# Mutating a minibinder against an archaeal BrnT family toxin

The target is a BrnT family toxin from Archaea.

Target sequence: MVNWNNLDLEFDKHAFKHGIKDYEIEQIFKGKIYKRKIYFNKELRYQVIGEVFGKLMMVIAVPLGNDRLNVFSARMAPEYKEIYDNKAK

Starting binder: NEEEEFKQVQLEANKVMAEFLIDFKEKHGNNFDKEEVIKKGKEVIKSKEIQNIIKGLSKEDTLLVISVLEYAIDYFIDEPESVEEFKEFVKDFQ

Folding the sequences together gives this model.
Amino acid sequence: MVNWNNLDLEFDKHAFKHGIKDYEIEQIFKGKIYKRKIYFNKELRYQVIGEVFGKLMMVIAVPLGNDRLNVFSARMAPEYKEIYDNKAK
Amino acid sequence: NEEEEFKQVQLEANKVMAEFLIDFKEKHGNNFDKEEVIKKGKEVIKSKEIQNIIKGLSKEDTLLVISVLEYAIDYFIDEPESVEEFKEFVKDFQ
Repeated sequence: MVNWNNLDLEFDKHAFKHGIKDYEIEQIFKGKIYKRKIYFNKELRYQVIGEVFGKLMMVIAVPLGNDRLNVFSARMAPEYKEIYDNKAK
Repeated sequence: NEEEEFKQVQLEANKVMAEFLIDFKEKHGNNFDKEEVIKKGKEVIKSKEIQNIIKGLSKEDTLLVISVLEYAIDYFIDEPESVEEFKEFVKDFQ
């Protein structure tokens, strides 16, 4: 089980291609988030939707065990606001 | 159980997108128009095949499945050799 209150993040080089900074990604996980297990092909990922500095963002990350995640993607995601408003905790 | 059902729906949708990306790469190689693969990938998302796969999902689960399909398109655009991963997935889906 991942301890979402004390995560250690790594970043794949592709995490930054949409201009989201590492400190913004770190900040996403400190607020209210919606998270779900998803699968890319057959590989488990976590999809995380959160808000930072008034901007809604989506992160896709690989769990590495020991409360570590490797972030593969982060982007602006205003289209998913309904999920965030209804489910984020 | 709902979570296992959601996973299976997601895997079925992933397979359809993987098959499209494999075929697209075969036809266009590495020198392709990014906007074309985005346009055609979105057409696959809206196709009857994908819509039939996801029709039983809640609106929220539907959006999550779609987000993963969109991510697969972006991943292919950045790394077209990812089709080898898609091929492995499709082969093992049997």

All structures and outcomes here are computed, with each effect judged by comparing predicted interfaces rather than by measurement.

## Trial 1: Gln10 to Leu and Tyr71 to Val

What happens when binder helices 1 and 4 each take an aliphatic residue? Predicted binding is greatly reduced, and the model cannot place the binder reliably. In the starting design, Gln10 rests against target Ile38 and Tyr39 and hydrogen bonds to the latter's backbone, while Tyr71 covers target Phe40, Ile60 and Ser73. Leucine cannot make that bond and valine has much less reach, so either could be responsible. The starting sequence remains the working design.

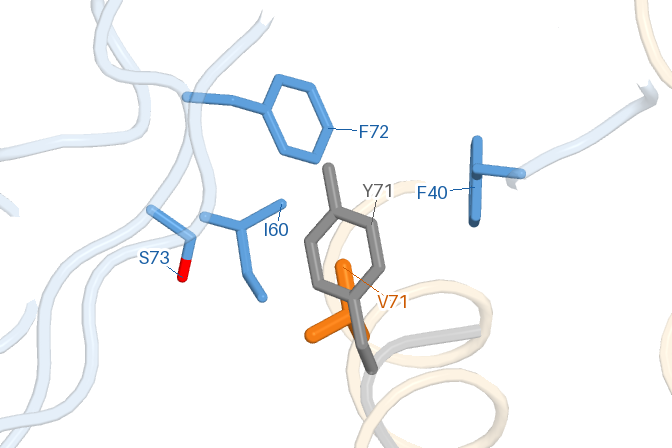
Tyr71 to Val near target Phe40, Ile60 and Phe72, with the old side chain gray, the new one orange and target residues blue. These views use one predicted model apiece and draw its polar contacts as dashes; the text counts only contacts that most of the models share.

## Trial 2: Phe86 to Trp

How does a larger ring fare in binder helix 5? It brings a predicted loss and is dropped. Tryptophan meets target Phe40 and Asn41 just as phenylalanine does, but binder helix 1 loses contacts with target Tyr39, Asn41 and Lys42. The added bulk may disturb how the two helices share this stretch.

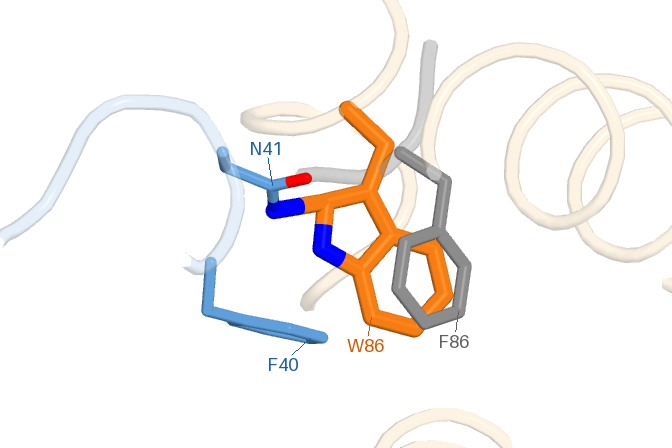
Phe86 to Trp beside target Phe40 and Asn41.

## Trial 3: Asp92 to Trp

What does tryptophan do near the binder's C-terminus? The predicted loss is large, leaving no dependable model of the complex, and Asp92 stays. Its one contact is a hydrogen bond from its backbone to target Lys42. Tryptophan has the same backbone atoms, so the added bulk or missing charge may be the cause.

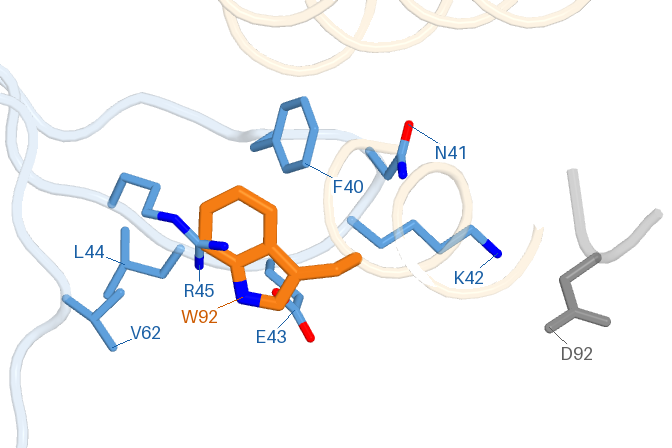
Asp92 to Trp, laid onto the earlier design's pose near target Asn41, Lys42 and Glu43.

## Trial 4: Met17 to Phe and Tyr71 to Phe

What comes of two new phenylalanines in the binder? Predicted binding is essentially unchanged, and neither is kept. Position 17 has no consistent contact with the target before or after. Phe71 retains tyrosine's contacts with target Phe40, Ile60 and Ser73 and adds Phe72, suggesting that the ring does most of the work.

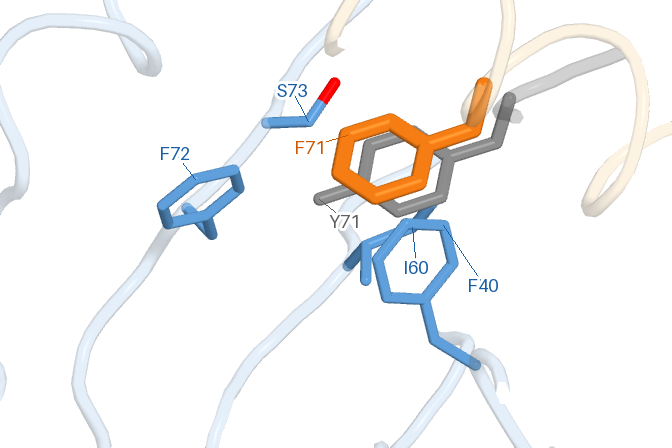
Tyr71 to Phe among target Phe40, Ile60, Phe72 and Ser73.

## Trial 5: Glu79 to Arg

What if the charge is reversed in the loop after binder helix 4? The result is a large predicted gain, and Arg79 joins the working design. Glutamate lies against target His14 and hydrogen bonds to it. Arginine does both and adds a salt bridge to target Asp12. Facing that acid with a positive charge probably explains the gain, which comes even though binder helix 1 loses contacts with target Arg36 and Ile38.

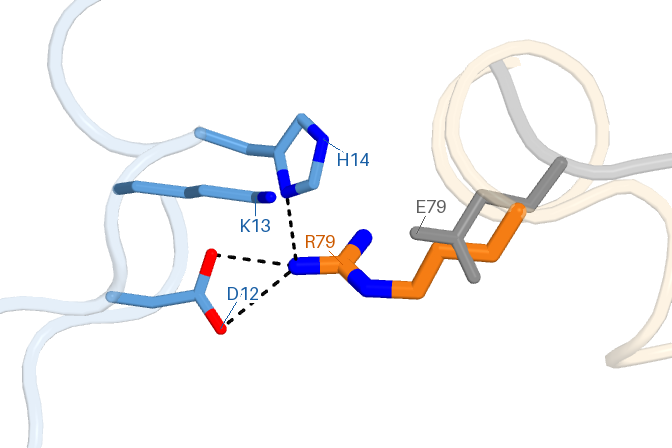
Glu79 to Arg beside target Asp12, Lys13 and His14.

## Trial 6: Tyr71 to His

How does histidine compare with tyrosine at binder position 71? Predicted binding is sharply reduced, so tyrosine stays. Histidine still touches target Phe40 and Ile60 but loses Phe72 and Ser73. Its smaller, more polar ring seems a poor cover for this mostly hydrophobic patch.

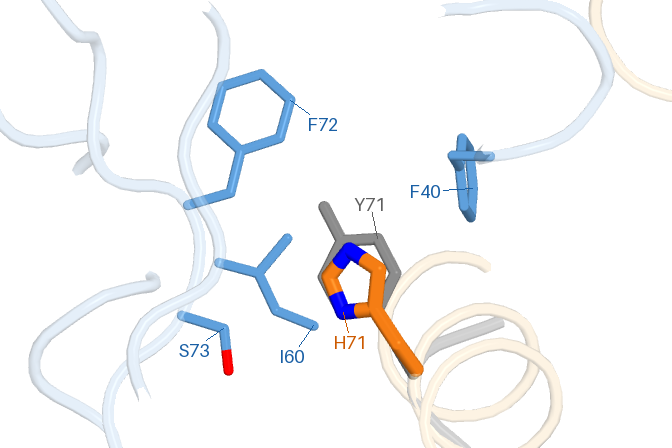
Tyr71 to His among target Phe40, Ile60, Phe72 and Ser73.

## Trial 7: Leu64 to Ile

Does swapping isomers matter in binder helix 4? It does: predicted binding is reduced, and leucine is retained. Leu64 lies across target Arg36 and Ile38, whereas isoleucine trades the Ile38 contact for Tyr34. Isoleucine branches next to the backbone, a shape that may sit awkwardly where this helix meets the target's strands.

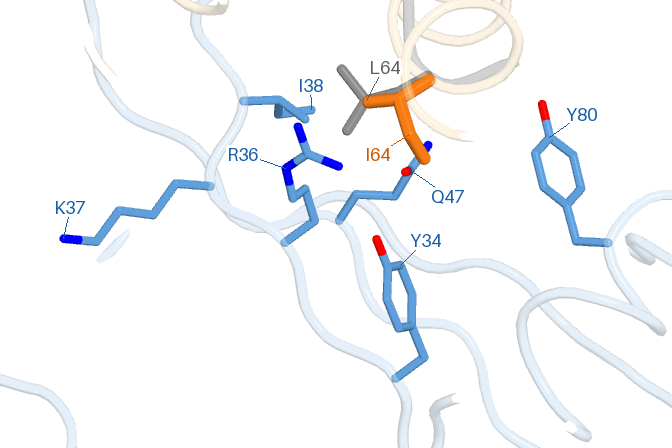
Leu64 to Ile near target Tyr34, Arg36 and Ile38.

## Trial 8: Val9 to Ile

What does one more carbon do in binder helix 1? Predicted binding is improved, and Ile9 is carried forward. Neither residue holds a regular contact with the target, so the interface offers no explanation. An effect on the binder's own packing is one possibility.

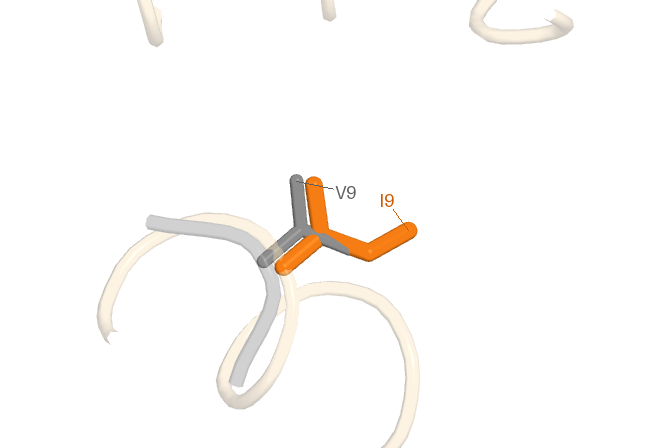
Val9 to Ile, with no target residue close enough to be drawn.

## Trial 9: Asp92 to Glu

And if the acid at binder position 92 is lengthened? There is a large predicted loss, and the mutation is discarded. Aspartate now only grazes target Lys42, while glutamate lies against it and forms a salt bridge. Those contacts look favorable and do not explain the result. Since glutamate keeps the charge, size is the likelier common factor with the tryptophan trial.

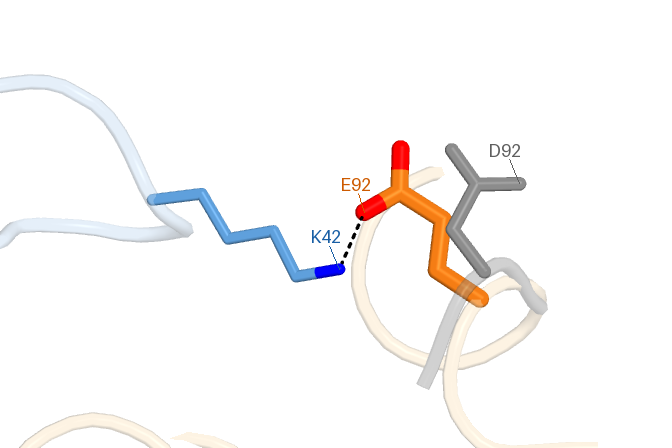
Asp92 to Glu beside target Lys42.

## Trial 10: Phe6 to Leu and Leu11 to Tyr

What follows when binder helix 1 loses one ring and gains another? The pair gives a predicted gain, and both enter the working design. Position 6 only brushes target Arg36 with either residue. Leu11 touches target Lys42 alone, while tyrosine also reaches Tyr39, and nearby binder Asn14 loses its hydrogen bond to the Tyr39 backbone but gains one to target Asn41. The ring's wider coverage is a plausible cause, though the two mutations are not tested separately.

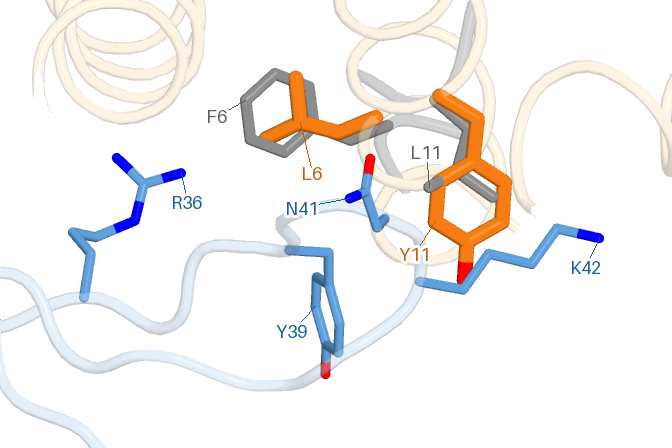
Leu11 to Tyr and Phe6 to Leu, with target Arg36, Tyr39, Asn41 and Lys42.

## Trial 11: Tyr71 to Phe

What does removing just the hydroxyl of binder Tyr71 do? Predicted binding stays about level, and the working design keeps tyrosine. By now that residue hydrogen bonds to target Arg45. Phenylalanine gives up the bond but still sits against target Phe40, Arg45, Ile60 and Phe72, and adds Ser73. Taken with the histidine result, this points to a large hydrophobic ring as the important feature.

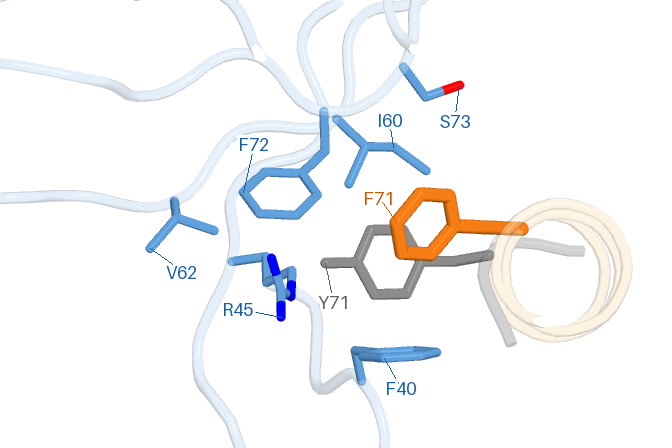
Tyr71 to Phe among target Phe40, Arg45, Ile60 and Phe72.

## Trial 12: Tyr11 to Glu

How does an acid fare at binder position 11? Predicted binding is reduced, and Tyr11 stays. Tyrosine leans on target Tyr39 and Lys42, but glutamate loses the first and scarcely reaches the second, forming no salt bridge. Binder Asn14 also loses its hydrogen bonds to target Asn41. Packing surface appears more useful here than an opposite charge.

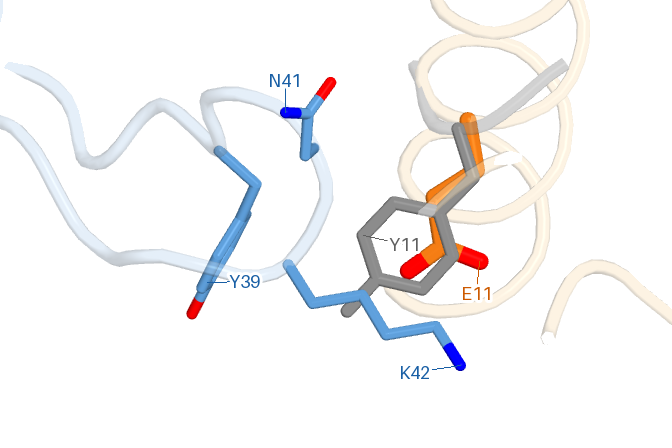
Tyr11 to Glu near target Tyr39, Asn41 and Lys42.

## Trial 13: Phe89 to Ser

What happens with a small polar residue in binder helix 5? The outcome is a predicted loss, so serine is set aside. Phe89 spans target Asn41 and Lys42, while serine reaches only Asn41, and binder Asn14 again loses its bonds to that residue. The ring probably helps by lying along the nonpolar part of the lysine side chain.

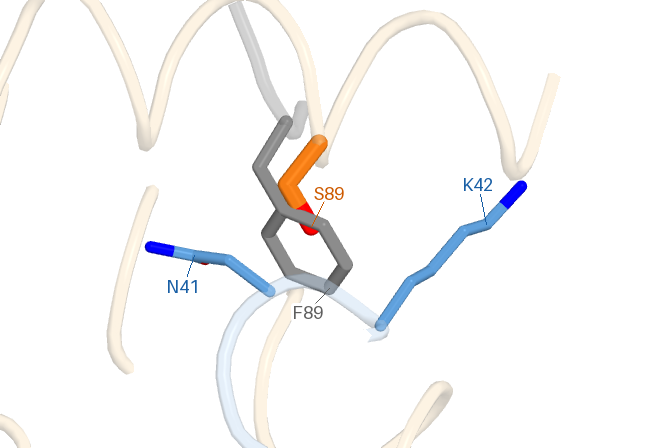
Phe89 to Ser beside target Asn41 and Lys42.

## Trial 14: Val68 to Ile and Tyr75 to Pro

How do these two changes along binder helix 4 play out? Together they greatly reduce predicted binding, and neither is adopted. Position 68 touches target Ile38 either way. Tyr75 covers target Phe40 and Phe72, but proline keeps only Phe72. Proline also lacks the backbone NH that helices rely on, making it the likelier culprit, though Ile68 cannot be cleared.

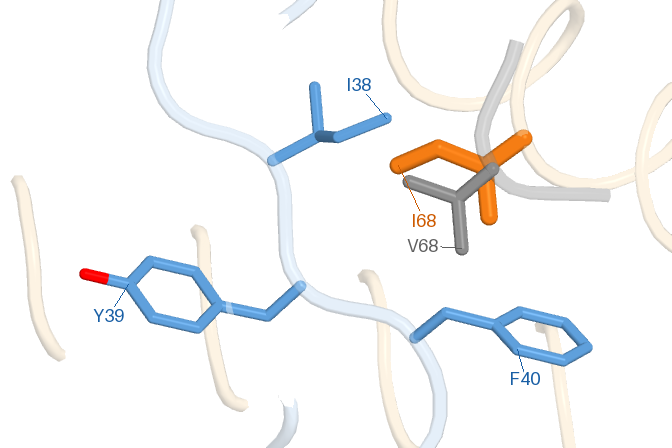
Val68 to Ile near target Ile38, Tyr39 and Phe40.

## Trial 15: Phe89 to Asn

What about an amide at binder position 89? Predicted binding is reduced, and phenylalanine remains. Asparagine touches and hydrogen bonds to target Asn41 but, like serine, loses Lys42, and binder Asn14 shifts its bonding from target Asn41 to the Tyr39 backbone. One new hydrogen bond apparently does not make up for the ring.

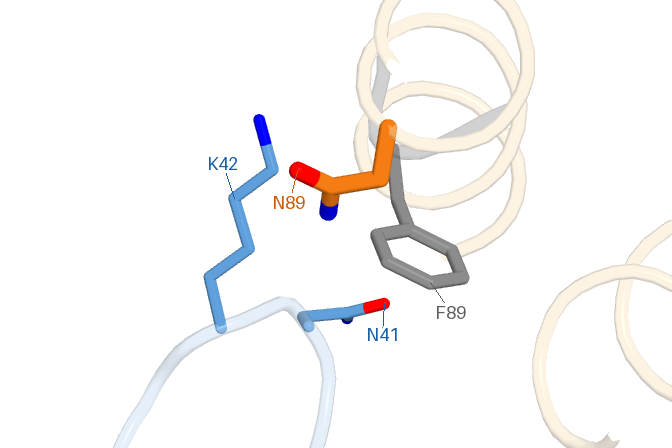
Phe89 to Asn beside target Asn41 and Lys42.

## Trial 16: Leu64 to Asn

How does the same amide behave at binder position 64? Predicted binding is about the same, and Leu64 is left in place. Asparagine exchanges leucine's packing against target Arg36 and Ile38 for hydrogen bonds to target Gln47 and the backbone of Lys37. The two sets of contacts seem comparable in value. Both residues branch farther from the backbone than isoleucine, which fits a preference for shape over polarity.

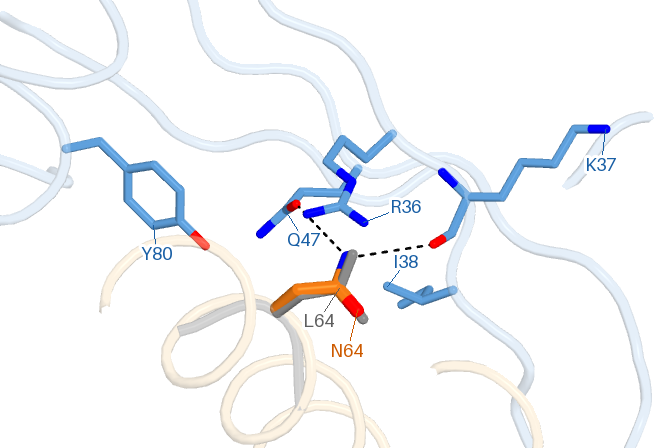
Leu64 to Asn near target Arg36, Lys37, Ile38 and Gln47.

## Trial 17: Leu64 to Ile and Asp74 to Arg

What does isoleucine do alongside a charge reversal in binder helix 4? The predicted loss is large, and both mutations are dropped. Ile64 keeps leucine's contacts with target Arg36 and Ile38 this time. Asp74 rests on target His14, whereas arginine finds no stable partner, and binder Tyr71 loses touch with target Arg45. Isoleucine alone gave a smaller loss in an earlier design, so arginine may add to the cost, but its share is not isolated.

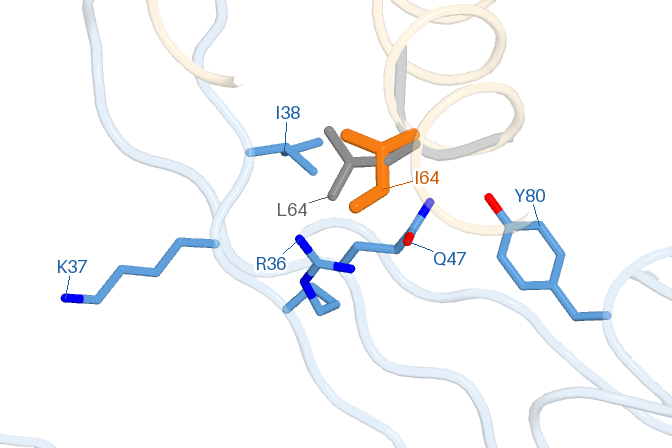
Leu64 to Ile near target Arg36, Ile38 and Gln47.

## The resulting design

The best design overall is the one from trial 10, carrying Phe6 to Leu, Val9 to Ile, Leu11 to Tyr and Glu79 to Arg. Its predicted binding is greatly improved over the start, and its interface is modelled with confidence.

Final binder: NEEEELKQIQYEANKVMAEFLIDFKEKHGNNFDKEEVIKKGKEVIKSKEIQNIIKGLSKEDTLLVISVLEYAIDYFIDRPESVEEFKEFVKDFQ

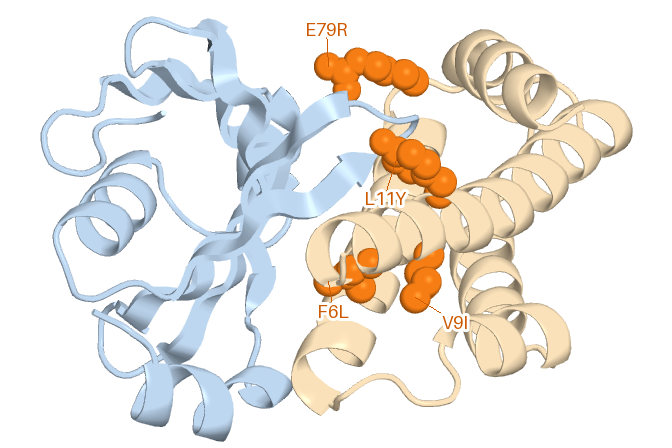
The final complex, with the target pale blue, the binder pale orange and side chains that differ from the start as orange spheres.

## What this target wants from a binder

The predictions favor a large hydrophobic ring, tyrosine or phenylalanine, at binder position 71, covering target Phe40, Ile60 and Phe72. Binder Tyr75 and Phe86 also gather around target Phe40. The target's Tyr39 to Lys42 stretch is best served by rings too, with tyrosine at binder position 11 and phenylalanine at 89.

Among charged residues, the predictions favor arginine at binder position 79, facing target Asp12. Binder Glu60, Asp61 and Glu70 pair with target Lys87, Arg36 and Arg75 in the model, though no trial tests them. Binder position 64 accepts leucine or asparagine, isoleucine is preferred to valine at 9, and the short aspartate does best at 92.

In the binder, the predictions argue against histidine at 71, tryptophan at 86, isoleucine at 64, glutamate at 11, small polar residues at 89 and larger side chains at 92. Valine at 71, proline at 75 and arginine at 74 are suspect, but each is seen only with a second mutation. A new salt bridge or hydrogen bond does not by itself ensure a predicted gain on this target.